# Shaping a nanobody against TsaE

The target is TsaE from Bacteroidales, a protein involved in making the tRNA modification threonylcarbamoyladenosine. The site on it combines an aromatic patch on a helix, a loop rich in aspartate and a short basic stretch.

Target sequence: MKTEFEYTLDEIESAASEIIKAFDGRKIVRFIGEMGAGKTTMIKSLCKLLGVDEEVTSPTFAIVNEYEGAGCRVFHFDFYRVKNQQEAIDLGLADYFYSGEYVFMEWPQLVDDFMPDDVVTLTIKEIDPTKRHATVEFA

Starting nanobody: QVQLQESGGGLVQPGGSLRLSCAASGSTLEIDNAGWYRQAPGKQRELVAAIFRKGPTYYADSVKGRFTISRDNAKNTVYLQMNSLKPEDTAVYYCTAKLKGRPDPYWGQGTQVTVSS

Predicted structure:
Amino acid sequence: MKTEFEYTLDEIESAASEIIKAFDGRKIVRFIGEMGAGKTTMIKSLCKLLGVDEEVTSPTFAIVNEYEGAGCRVFHFDFYRVKNQQEAIDLGLADYFYSGEYVFMEWPQLVDDFMPDDVVTLTIKEIDPTKRHATVEFA
Amino acid sequence: QVQLQESGGGLVQPGGSLRLSCAASGSTLEIDNAGWYRQAPGKQRELVAAIFRKGPTYYADSVKGRFTISRDNAKNTVYLQMNSLKPEDTAVYYCTAKLKGRPDPYWGQGTQVTVSS
């Protein structure tokens, strides 16, 4: 399944609403894109849709942040500084995948071997400073 | 309704071995990522071992070197080989797995393992 979107920053809330529908009930999401492509910005909008009231920031140093939504939780990973697969295993990644909660992963390439089949890949590309192209894919 | 079915639990003496099995019943859906949790009386459920779709494995420190998780894709079954069992391994063991094409993880009903002299 592959669904494509274009949006400007002014449209990000509307785009997030359509993107989450495209997950088709899937909760484990890889965010793919270059630095500055808008991964964290989209994650903020998705978290807002899920009822998260607190400030959502990149967990680059903490590696994972946990947020309470409306009837759910969101685990926000940033694997940018993770050195090897053993470090990811030691974080207890399996526990998060079996939690039944949302798992949003930035920079997930090191942990691709751990991904379940139902993982969603959300790819975000910058078209120009204000416009983005997003692709939602899953098996 | 799809359910995970554990088998192989029982009573064993310290130093003994057991092999737990976990299979999906009521479905042809393939087991994807899978794991074993255990819960002893009065304790929180803990992840004991996991096997990821592409082969990597995880083991809790308390069972490293004694327990081995494996899978047989032809039988759609996940195993936990438990060697050198100790009284502290006494618990209900639960299988969990994600099934291909399904978003939520599935859980078995649990199987009792009792290690007692």

Numbering is sequential along each chain, with no antibody scheme. The helical patch includes target F97 and Y98, the acidic loop spans D112 to D118, and the basic stretch holds R26 and K27. Every structure and binding outcome here is computed rather than measured. Each mutant is built on the running best, initially the starting nanobody, and its mutations are kept only if it comes out ahead.

## The acidic loop and the helical patch

What does D32R+D104T do to the starting nanobody? The predicted effect is strongly negative. Binder D32 originally rests against target P116 and D117 and hydrogen bonds to the D117 backbone, while binder D104 has no steady partner. Arginine might seem suited to an acidic loop, but the mutant cannot be placed reliably, so its contacts offer no explanation.

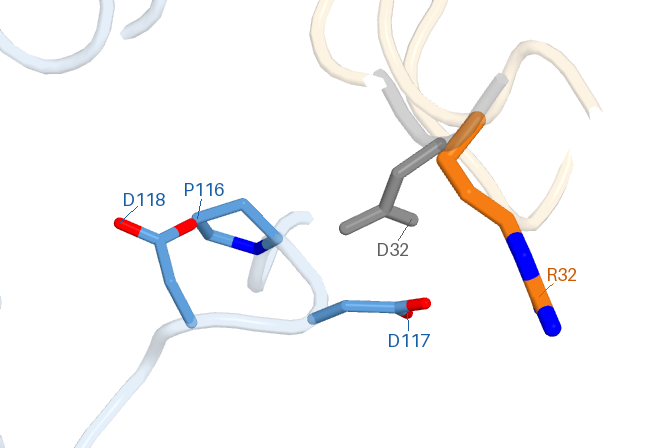
Binder D32R beside target P116, D117 and D118, with the old side chain gray, the new one orange and target residues blue. Each close-up shows one of several predicted models, with close polar atoms joined by dashes; the text goes by what most predictions agree on, which may be fewer bonds.

How does N33S+Y58D fare? It is predicted to bind better and becomes the running best. Binder N33 lay against target Y98 and P116 and bonded to the F114 backbone; the smaller serine instead hydrogen bonds to target Y98. Binder position 58 touches target I89 as either tyrosine or aspartate. The serine's bond may help, though neither mutation is tested alone.

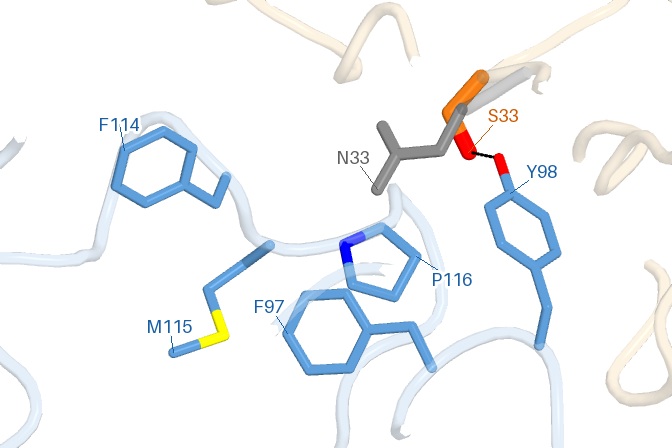
Binder N33S near target Y98, F114 and P116.

What follows from R53S+K98L+G101S? This mutant comes out ahead in the prediction, and all three mutations carry forward. Binder S53 preserves the hydrogen bond to the backbone of target M115, while binder S101, like the glycine, only grazes the target. Binder L98 gives up lysine's salt bridge to target D118 but stays against target Y98 and P116, whose rings plausibly suit a nonpolar neighbor.

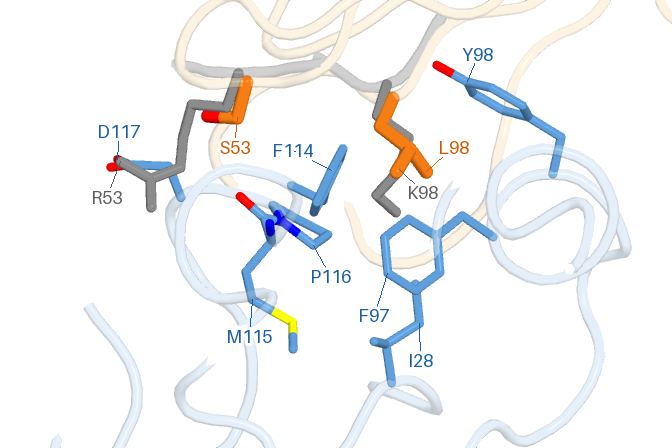
Binder R53S+K98L with target Y98, M115, P116 and D117.

Where does D32M+F52V land? It falls far behind in the prediction. Binder F52 had nestled among target L93, A94, F97 and F114, and binder D32 had bonded to the acidic loop's backbone. No dependable pose emerges, but valine may be too small for that hydrophobic patch, and methionine lacks aspartate's polar end.

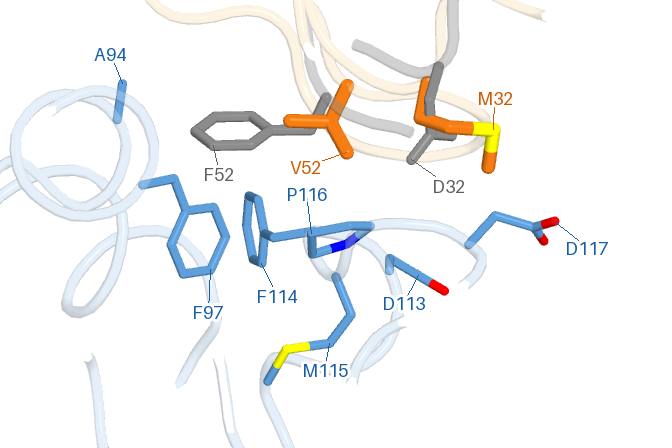
Binder D32M+F52V laid onto the earlier pose, near target F97, F114, P116 and D117.

What about L98I+D104Q? Predicted binding is essentially unchanged, so the running best stays. Isoleucine reaches target Y98 and P116 just as leucine does, consistent with their similar size and chemistry. Binder D104 only brushed target K27, and glutamine finds no steady partner.

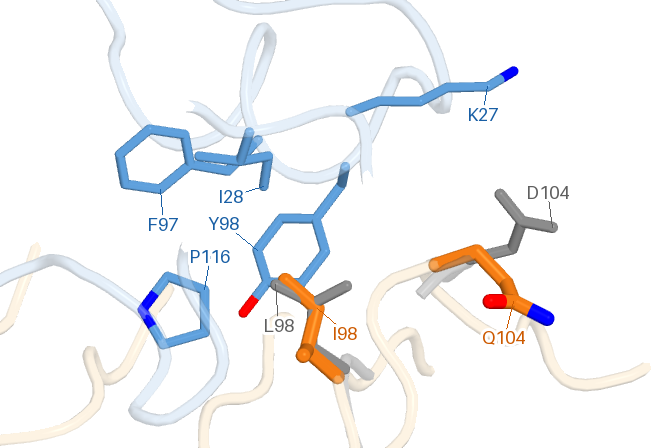
Binder L98I+D104Q with target K27, Y98 and P116.

How does the interface take I51F+P105V? The mutant is predicted to bind worse. Binder position 51, previously at the fringe of target Y98, gains a backbone hydrogen bond to it. Binder V105 keeps proline's contact with target Y98 but loses G100. Meanwhile binder S33 loses its bond to target Y98, and binder S53 switches from the backbone of target M115 to that of D117, suggesting an unhelpful rearrangement.

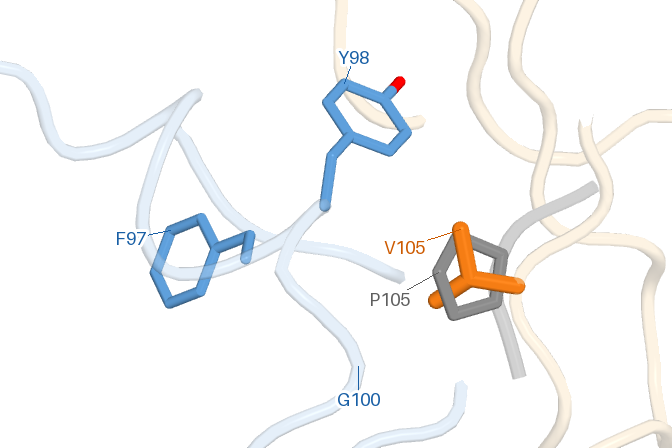
Binder P105V beside target F97, Y98 and G100.

What happens with two asparagines, D32N+T96N? The predicted effect is large and negative. Yet binder N32 keeps aspartate's packing on target P116 and D117, along with the backbone bond, and binder N96 touches target Y98 as threonine did. The contacts do not explain this result.

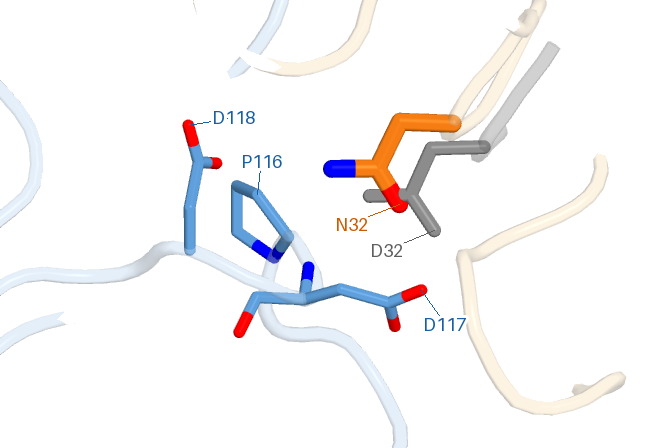
Binder D32N next to target P116, D117 and D118.

## CDR2 and its neighbors

How does S53G+D58E compare? It comes out about level in the prediction and is not kept. The longer glutamate still touches target I89, and adds contact with G92 and hydrogen bonds to the L93 and A94 backbones. Binder G53 loses serine's bond to target M115, so gain and loss may cancel.

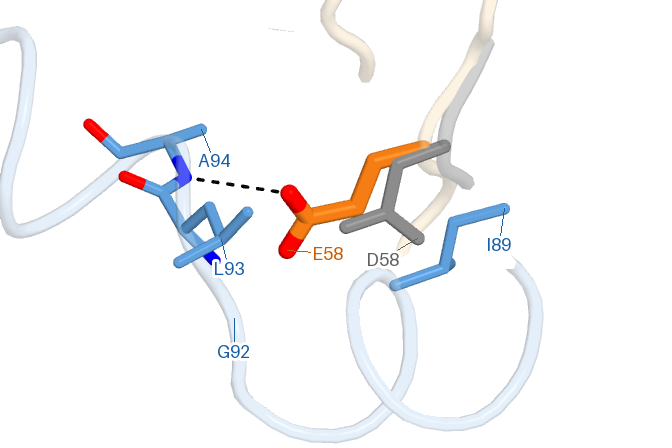
Binder D58E with target I89, G92, L93 and A94.

What comes of F52M+T96Y+K100Y? Predicted binding is much worse. The nanobody shifts, and none of the new side chains holds a steady contact. Binder position 52 leaves the hydrophobic patch, 96 leaves target Y98, and 100 loses its faint touch on target D117. Losing one aromatic ring or making room for others could be responsible.

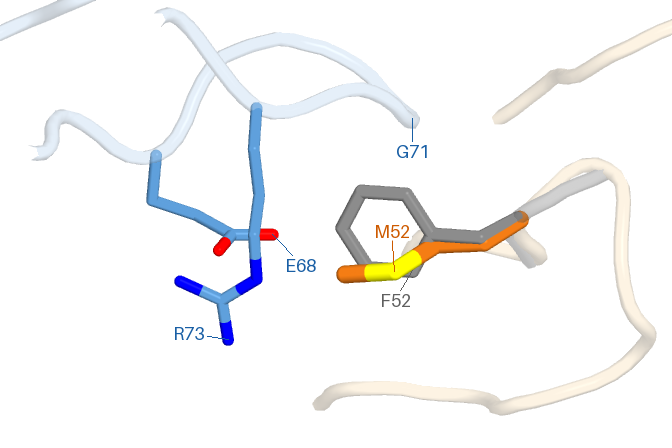
Binder F52M, with the old binder laid onto the new pose, and target E68, G71 and R73.

## Around target Y98

What is the effect of S33L+L98P? The pair ends up far behind in the prediction. Binder L33 touches target Y98 but has no hydroxyl to replace serine's hydrogen bond. Binder P98 keeps target Y98 and loses P116, while other CDR3 residues lose target G25, R26 and G100. Proline's constrained backbone may reshape that loop.

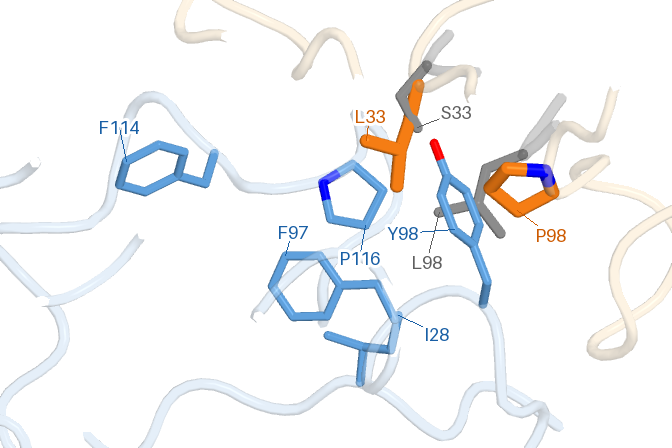
Binder S33L+L98P near target F97, Y98 and P116.

And L98I+P105T? The prediction shows no appreciable change, and neither mutation is kept. Isoleucine again covers target Y98 and P116. Binder T105 retains target Y98 but loses G100, as valine did, which suggests that the G100 contact is dispensable.

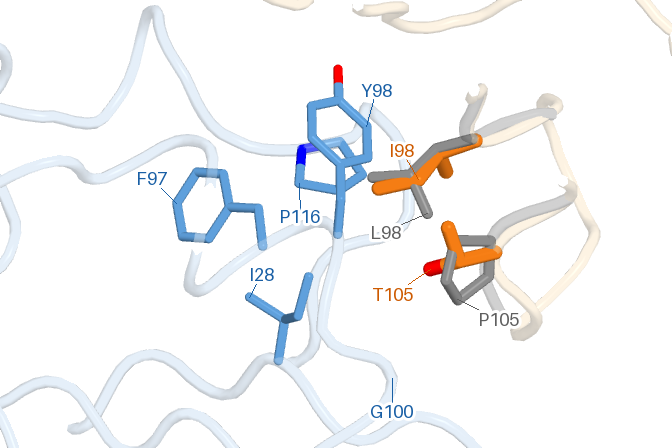
Binder L98I+P105T with target Y98, G100 and P116.

How does S33Y+L98K turn out? Its predicted effect is negative. Binder Y33 trades serine's bond to target Y98 for one to the F97 backbone, and lies against F97, Y98 and P116. Binder K98 regains the salt bridge to target D118 but leaves Y98 and P116. The new contacts apparently do not repay those lost.

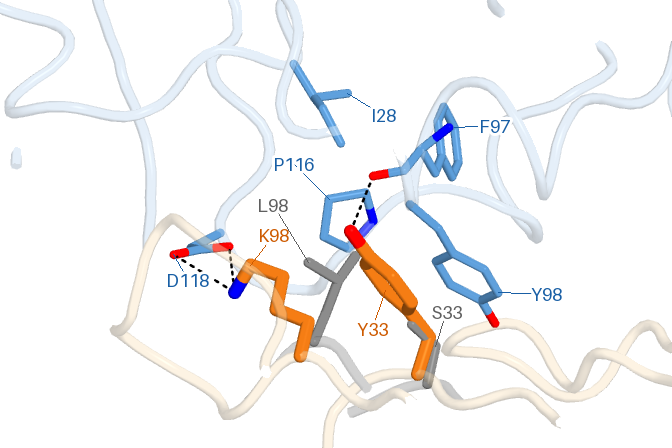
Binder S33Y+L98K among target F97, Y98, P116 and D118.

What does D58Y+L98V bring? It is predicted to bind far worse. The restored tyrosine touches target I89, as aspartate did, while valine keeps target Y98 but loses P116. Valine may be too short to span both rings, though removing the binder's charge at 58 could also matter.

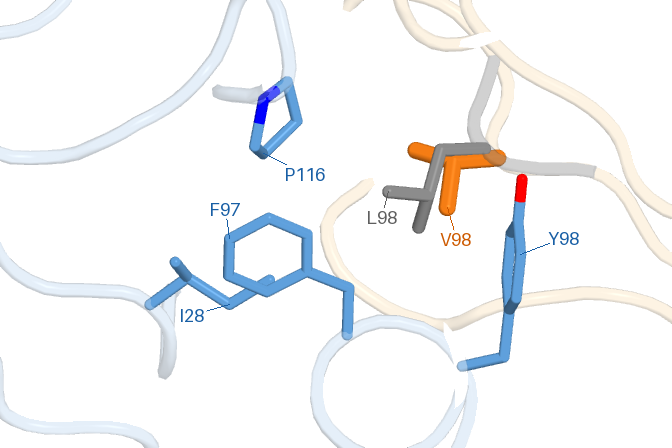
Binder L98V beside target I28, F97, Y98 and P116.

Where does G35S+R102P stand? It comes out behind in the prediction. Binder G35 scarcely met target Y98, whereas serine presses against it and forms a hydrogen bond. Binder position 102 exchanges a glancing contact with target D118 for packing on R26. Other contacts form too, but binder D32 stops packing on target D117 and binder P103 leaves target G25 and R26, losses that may outweigh the gains.

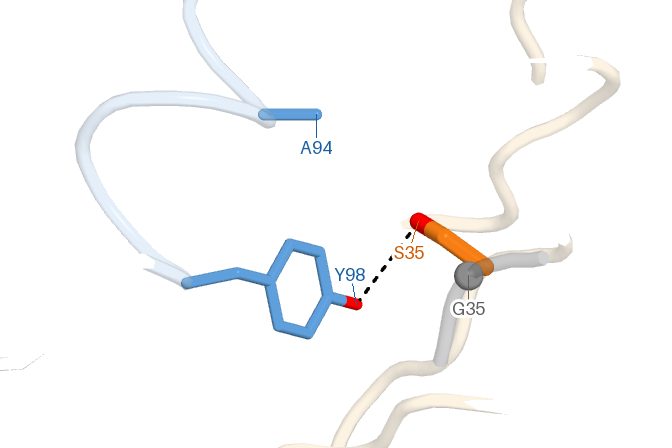
Binder G35S with target A94 and Y98.

## CDR2 at the acidic loop

What does S53G+P56R do? The predicted effect is positive, making this the running best. Binder R56 keeps proline's contacts with target D113 and F114 and adds a salt bridge to D113. Binder G53 maintains the link to target M115, backbone to backbone. Since S53G also appeared in a level mutant, the charge pairing is a plausible contributor, although it is not isolated.

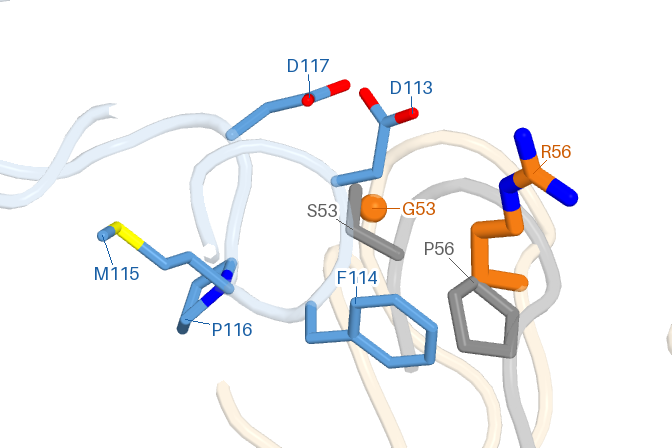
Binder S53G+P56R beside target D113, F114 and M115.

How does F52S+G53L fare? It is predicted to bind much worse. Binder F52 had contacted target A94, F97, F114 and M115, with binder G53 bonded to the M115 backbone. The mutant has no trustworthy pose, but a small polar serine would probably cover that patch poorly, and leucine may crowd the loop.

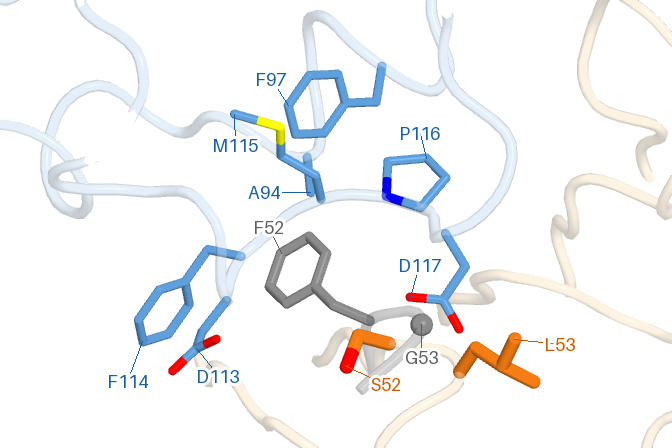
Binder F52S+G53L laid onto the earlier pose, near target A94, F97, F114 and M115.

## The whole interface

The overall best design carries N33S+R53G+P56R+Y58D+K98L+G101S and is predicted to bind far better than the start, with a confidently modelled interface.

Final sequence: QVQLQESGGGLVQPGGSLRLSCAASGSTLEIDSAGWYRQAPGKQRELVAAIFGKGRTDYADSVKGRFTISRDNAKNTVYLQMNSLKPEDTAVYYCTALLKSRPDPYWGQGTQVTVSS

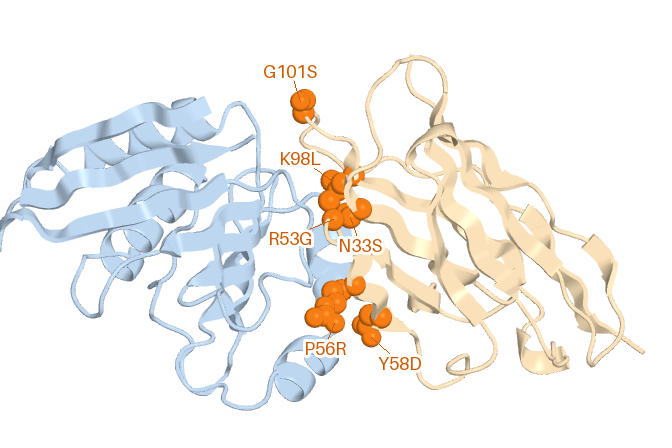
The final complex, with the target pale blue, the binder pale orange and side chains that differ from the start as orange spheres.

The predictions favor a binder that surrounds target Y98 while holding the acidic loop. Around that tyrosine, they favor a small hydrogen-bonding serine at binder position 33 and leucine or isoleucine at binder position 98, long enough to reach target P116 too. In CDR2, they favor phenylalanine at 52 on the hydrophobic patch, serine or glycine at 53, arginine at 56 facing target D113, and an acidic residue at 58.

Binder D32, F52 and T96 look best left alone: every mutant that changes one falls far behind in the prediction, though always alongside other mutations. The predictions also discourage bulk at binder position 33 and proline, valine or lysine at binder position 98, and they give little reason to add a hydrogen bond or salt bridge at the expense of established contacts with target Y98 and the acidic loop.